Student: The target is an antirepressor protein from Enterobacterales, possibly just one domain of it. The binder is an antibody Fv, with its heavy chain (HC) and light chain (LC) each numbered sequentially.

Target: MKKSEVLGYFGGVVKTAAALGTSKTTVSMWGEEVPWKWALLIQAVTAGALKYELHIPTVVIPGSDHNPPSNQGGDS

Starting Fv: VH: QVQLQESGPGLVKPSQTLSLTCSFSGFSLSTSLMAAGWIRQPSGKGLEWLAHIFWNGITLYNPSLKSRLTISKDTSKNQVSLKITSVTAADTAVYFCARDHLGLLDRYDWGQGTLVTVSS VL: DIQMTQSTSSLSASVGDRVTITCRASQDIDKYLSWYQQKPGKAVKLLIYYADKLQSGVPSRFSGSGSGTDYTLTISSLQQEDFATYFCLQTYDEQLTFGQGTKLEIK

Where is the site?

Tutor: It centres on the target's helical Trp36, Lys37 and Trp38, with loops around Glu33 and His55. Antibody residues will always carry HC or LC; the rest are the target's. All structures and binding outcomes here are computed, not measured.

Student: How does a mutant with phenylalanine in place of HC Trp55, tyrosine in place of HC Ile58 and phenylalanine in place of LC Tyr92 rank against the starting parent?

Tutor: Far below it in predicted binding, with no reliable pose. The original HC residues pack against Leu41 and Thr58, while LC Tyr92 hydrogen-bonds to Glu33. Phenylalanine lacks tyrosine's hydroxyl, which may contribute.

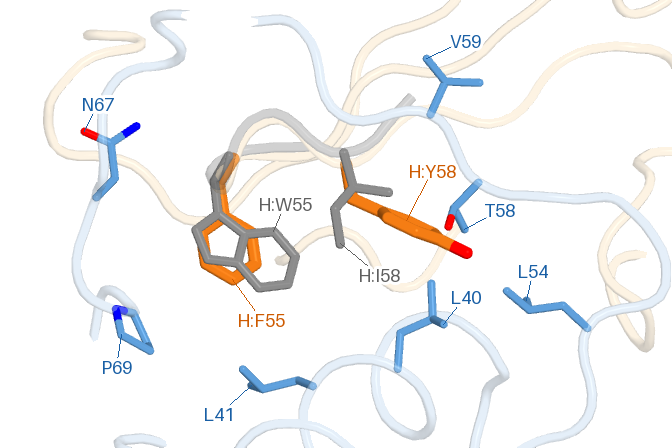
HC Tyr58 and HC Phe55 overlaid on the parent's pose near Leu41 and Thr58, with old side chains gray, new ones orange and target residues blue. Dashes in these pictures mark polar contacts in a single prediction; the description keeps to bonds found in a majority of the models.

Student: Would you expect tyrosine in place of HC Ser30, with histidine in place of LC Asp30, to loosen the hold?

Tutor: Yes, it is predicted to loosen, though the pose is uncertain. HC Ser30 has no steady contact, but LC Asp30 hydrogen-bonds to the backbone of Glu32 and Glu33, which histidine may not manage.

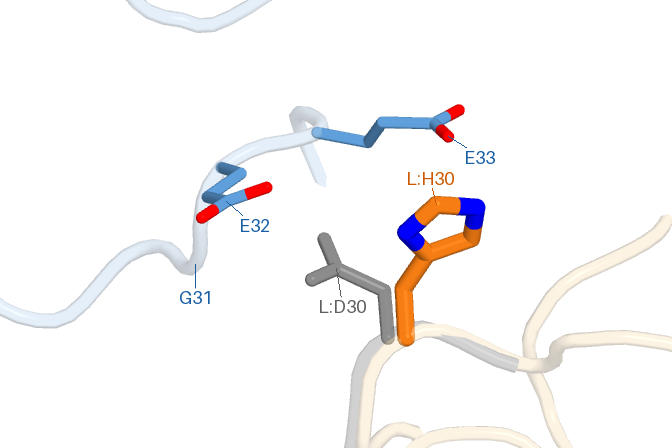
LC His30 overlaid on the parent's pose beside Glu32 and Glu33.

Student: Are valine in place of HC Met34 and threonine in place of HC Phe54 predicted to make a stronger partner?

Tutor: Yes, a stronger one by prediction, and it becomes the parent. HC position 34 has no steady contact either way. Threonine gives up the ring's packing on Trp36, Lys37 and Leu40, but the pose shifts and LC Lys53 reaches Met29. Perhaps less bulk lets the antibody settle better.

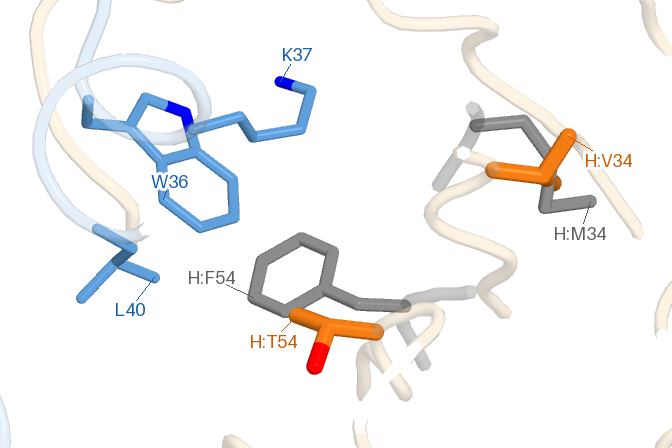
HC Thr54 and HC Val34, shown with Trp36, Lys37 and Leu40.

Student: Which is predicted to bind more strongly, that parent or a mutant with valine in place of HC Ile58, histidine in place of HC Leu60 and glycine in place of LC Asp30?

Tutor: The parent, by a wide predicted margin; the mutant finds no dependable pose. HC Ile58 only grazes Thr58, but HC Leu60 rests on Trp36, Leu54 and Ile56, a greasy patch that may suit polar histidine poorly. Glycine also removes the LC carboxylate.

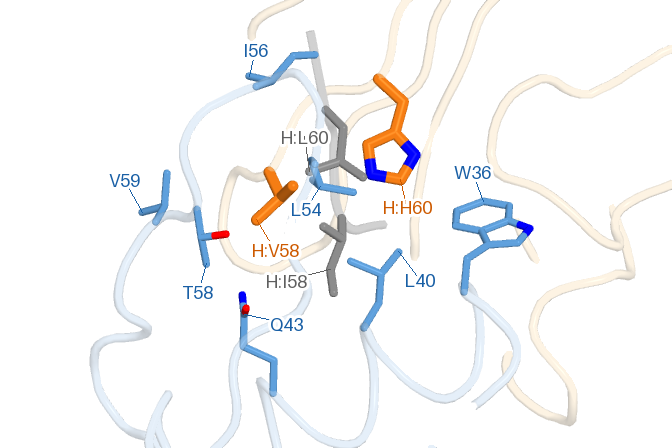
HC His60 and HC Val58 near Trp36, Leu54, Ile56 and Thr58.

Student: What is the verdict on isoleucine in place of HC Leu33, proline in place of HC Leu105 and serine in place of LC Asp93?

Tutor: Neutral; predicted binding is about flat, so the parent stays. HC Ile33 gains a backbone hydrogen bond to Lys37 and packing on Trp38, while LC Ser93 loses a backbone bond to Trp36. The proline trades Met29 for Pro35. Gains and losses seem to cancel.

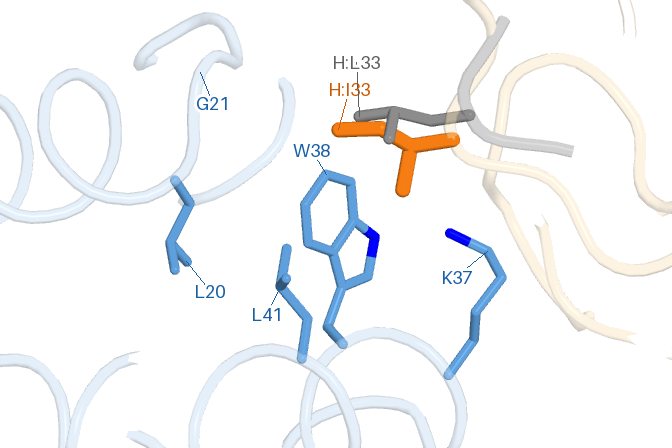
HC Ile33 near Lys37 and Trp38, with the parent overlaid on the new pose.

Student: Where do glutamate in place of HC Asp100 and proline in place of HC Leu105 rank?

Tutor: Below the parent, as modelled. Glutamate keeps the salt bridge to Lys37 and adds contact with Trp36, while proline leaves Met29 and only brushes Pro35. The longer acid may fit less well, but its effect isn't isolated.

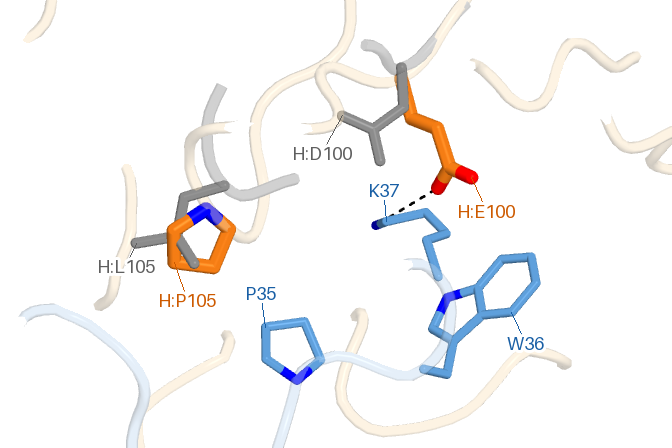
HC Glu100 and HC Pro105 by Pro35, Trp36 and Lys37, with the parent overlaid on the new pose.

Student: Would you expect methionine in place of both HC His52 and HC Leu60, plus tyrosine in place of HC Asp106, to loosen the hold?

Tutor: Yes, greatly in the prediction, and no convincing pose emerges. The first two original residues pack on Trp36, and HC Asp106 forms a salt bridge with Lys37. Uncharged tyrosine cannot replace that bridge, one plausible cost.

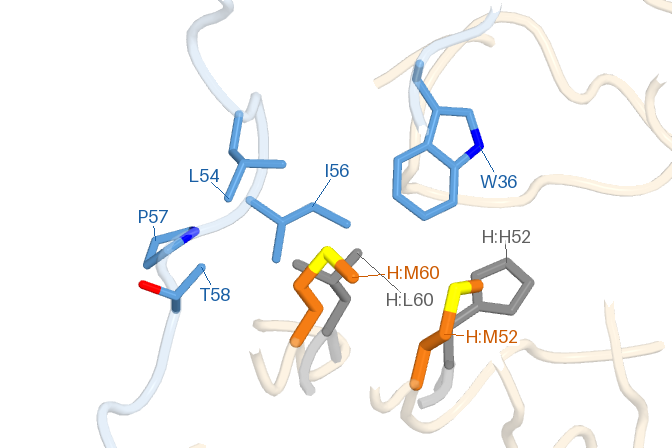
HC Met60 and HC Met52 near Trp36, Leu54 and Ile56.

Student: Are valine in place of LC Asp30 and tryptophan in place of LC Tyr32 expected to give a stronger partner?

Tutor: No, a much weaker one is predicted, without a trustworthy pose. The original pair hydrogen-bonds to the backbone from Gly31 to Glu33. Valine's side chain cannot do that, and tryptophan is bulkier and lacks the hydroxyl.

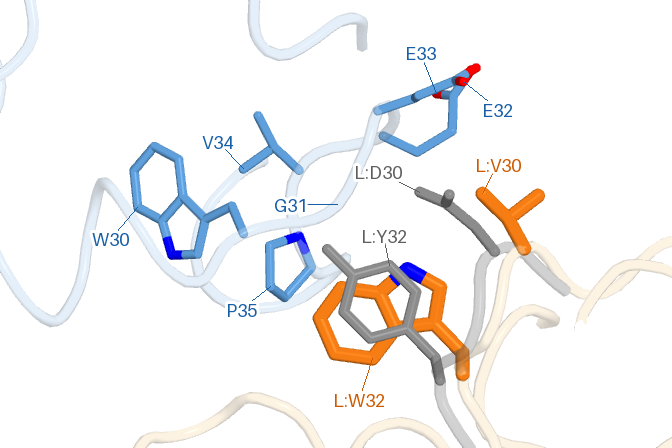
LC Trp32 and LC Val30 overlaid on the parent's pose along Gly31 to Pro35.

Student: Which is expected to bind better, the parent or a mutant with lysine in place of HC Leu105, serine in place of LC Asp30 and threonine in place of LC Tyr32?

Tutor: The parent is predicted to. The lysine loses leucine's packing on Met29, and both LC substitutions lose their hydrogen bonds to the target backbone, leaving glancing contacts. Being polar is apparently not enough; reach probably matters too.

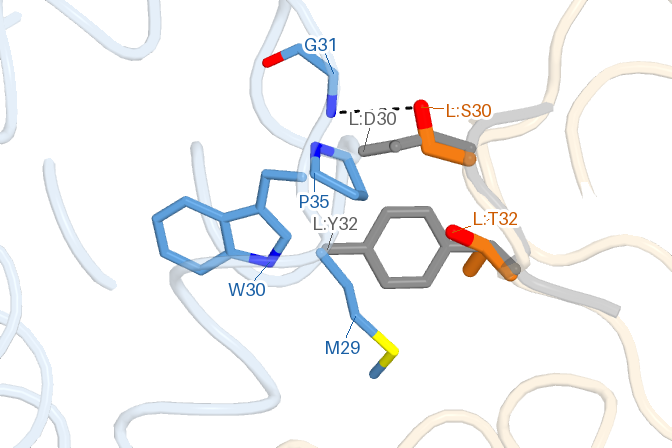
LC Ser30 and LC Thr32 near Met29, Gly31 and Pro35, with the parent overlaid on the new pose.

Student: What is the verdict on isoleucine in place of HC Ala35?

Tutor: Favourable; predicted binding rises, and this is the new parent. Both residues pack on Lys37, but isoleucine offers more surface for lysine's hydrocarbon stem, probably making a snugger fit. The pose also shifts, bringing HC Leu102 against Leu41.

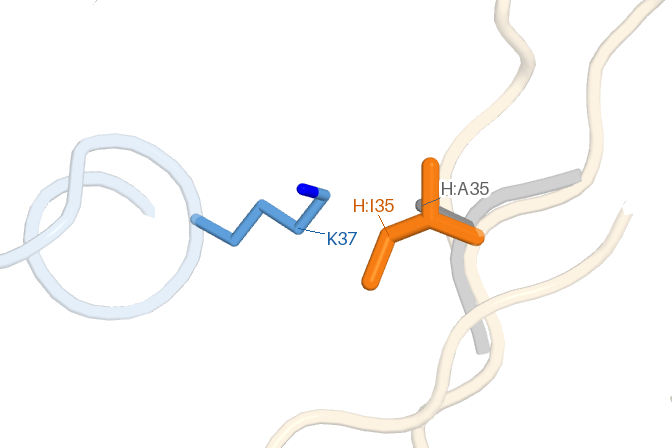
HC Ile35 beside Lys37, with the parent overlaid on the new pose.

Student: How do phenylalanine in place of HC Leu60, aspartate in place of HC His101 and asparagine in place of LC Lys31 rank?

Tutor: Above the parent in the prediction, so all three carry forward. In that parent the leucine covers Trp36 and Leu54; the ring reaches Ile56 too. The aspartate just skims Asp75, and LC position 31 still has no steady contact. As the pose shifts, HC Thr54 meets Trp36 and HC His52 leaves it. Broader hydrophobic packing may help, though no substitution can claim the credit alone.

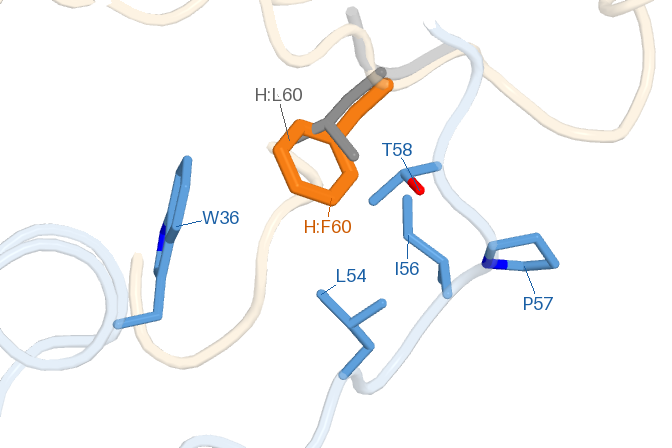
HC Phe60 by Trp36, Leu54 and Ile56, with the parent overlaid on the new pose.

Student: Would you expect phenylalanine in place of HC Thr54, lysine in place of HC Gly57 and aspartate in place of HC Ile58 to loosen the hold?

Tutor: Yes, the modelled hold is far looser and the pose unreliable. The threonine packs on Trp36, the isoleucine grazes Leu40 and the glycine has no steady contact. Added bulk and charge may unsettle this loop.

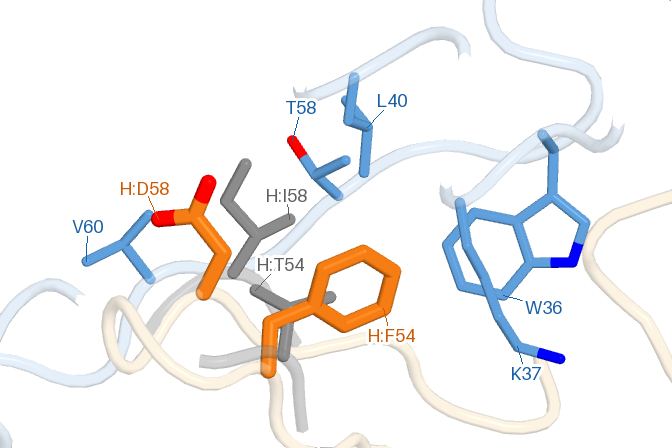
HC Phe54 and HC Asp58 overlaid on the parent's pose near Trp36, Lys37 and Leu40.

Student: Is phenylalanine in place of HC Thr54, on its own, predicted to make a stronger partner?

Tutor: No, a far weaker one is expected. The ring adds contacts with Lys37 and Leu40, but the pose moves: HC Asp100 stops packing on Lys37, and HC Leu102 loses its backbone hydrogen bond to Trp38. In this setting, the ring seems to displace more useful contacts.

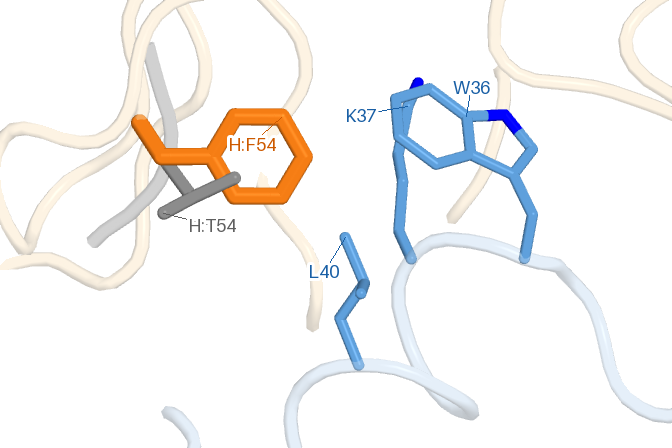
HC Phe54 against Trp36, Lys37 and Leu40.

Student: Which is stronger as modelled, the parent or a mutant with phenylalanine in place of HC Thr54, aspartate in place of HC Ile58 and glycine in place of HC Leu105?

Tutor: Neither; their predicted binding is similar, and the parent stays. The ring packs as before, while the aspartate and glycine give up contact with Leu40 and Thr26. In the shifted pose, HC Phe60 and HC Pro63 pack on Val59, and HC Tyr61 bonds to it backbone to backbone. These gains may offset the ring's cost.

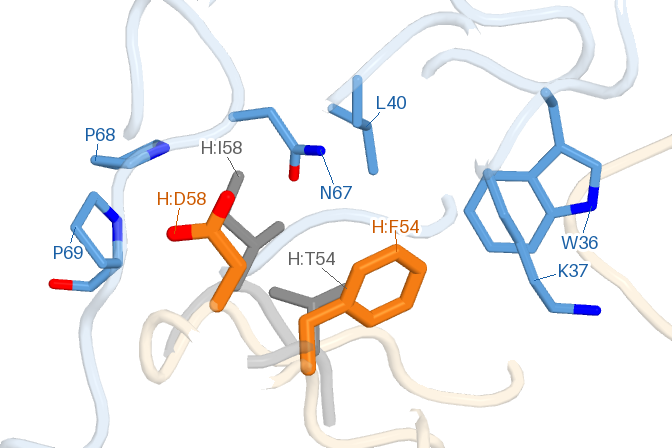
HC Phe54 and HC Asp58 near Trp36, Lys37 and Leu40, with the parent overlaid on the new pose.

Student: What is the verdict on glycine in place of HC Ser30 and isoleucine in place of HC Leu102?

Tutor: Unfavourable; predicted binding falls. Isoleucine keeps the packing on Lys37, Trp38 and Leu41 and the backbone bond to Trp38, while HC position 30 still has no steady contact. The contacts don't explain the drop.

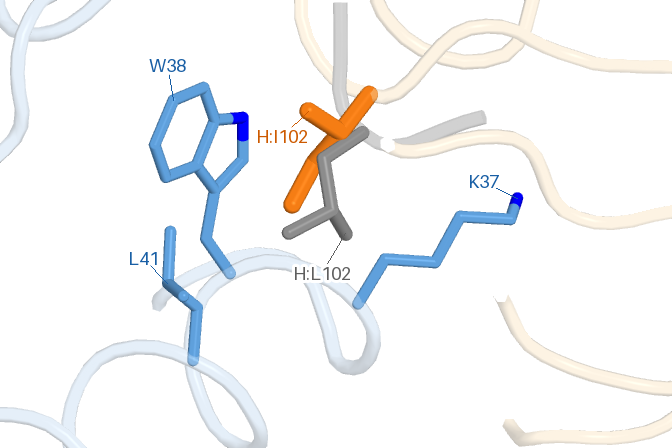
HC Ile102 among Lys37, Trp38 and Leu41.

Student: Where do valine in place of HC Ala36 and phenylalanine in place of HC Thr54 rank?

Tutor: Far below the parent in predicted binding. Neither alanine nor valine steadily touches the target. The ring again packs on Trp36, Lys37 and Leu40, and HC Trp55 loses Leu40. Valine evidently doesn't rescue it.

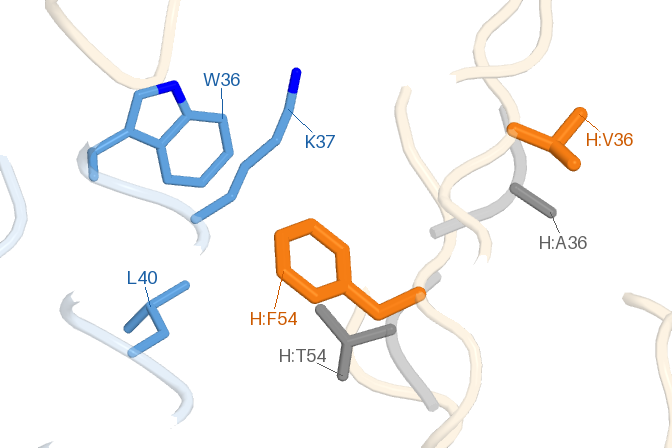
HC Phe54 and HC Val36, shown with Trp36, Lys37 and Leu40.

Student: So which design is best overall?

Tutor: The current parent, with HC Val34, HC Ile35, HC Thr54, HC Phe60, HC Asp101 and LC Asn31. It is predicted to bind far better than the start, through a confidently modelled interface.

Its sequence: VH: QVQLQESGPGLVKPSQTLSLTCSFSGFSLSTSLVIAGWIRQPSGKGLEWLAHITWNGITFYNPSLKSRLTISKDTSKNQVSLKITSVTAADTAVYFCARDDLGLLDRYDWGQGTLVTVSS VL: DIQMTQSTSSLSASVGDRVTITCRASQDIDNYLSWYQQKPGKAVKLLIYYADKLQSGVPSRFSGSGSGTDYTLTISSLQQEDFATYFCLQTYDEQLTFGQGTKLEIK

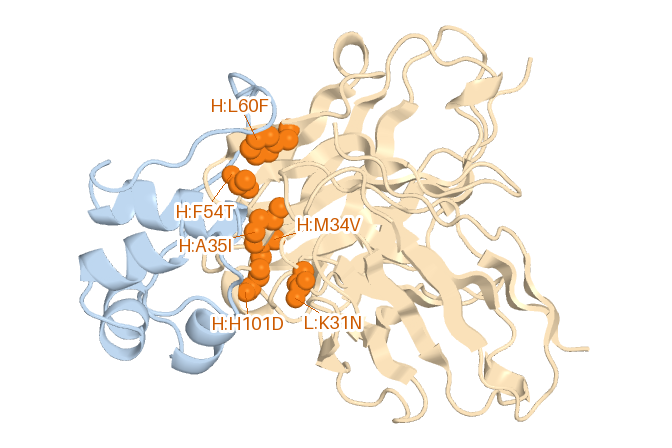
The final complex, with the target pale blue, the binder pale orange and side chains that differ from the start as orange spheres.

Student: What does this target want from a binder?

Tutor: The predictions favour surrounding Lys37 with acids at HC Asp100 and HC Asp106, a hydrogen bond from HC Tyr108, and aliphatic packing from HC Ile35 and HC Leu102. They favour a large hydrophobe, HC Phe60, over Trp36, Leu54 and Ile56, with HC Trp55 on Leu40 and Leu41. The best model also keeps hydrogen bonds from LC Asp30, LC Tyr32 and LC Tyr92 to the Gly31–Glu33 loop, and from LC Glu94 to Tyr52 and His55.

The predictions argue against replacing LC Asp30 or LC Tyr32, though those only change in combinations, and against a bulky ring at HC position 54 without compensating changes. There, small threonine fares better while touching less.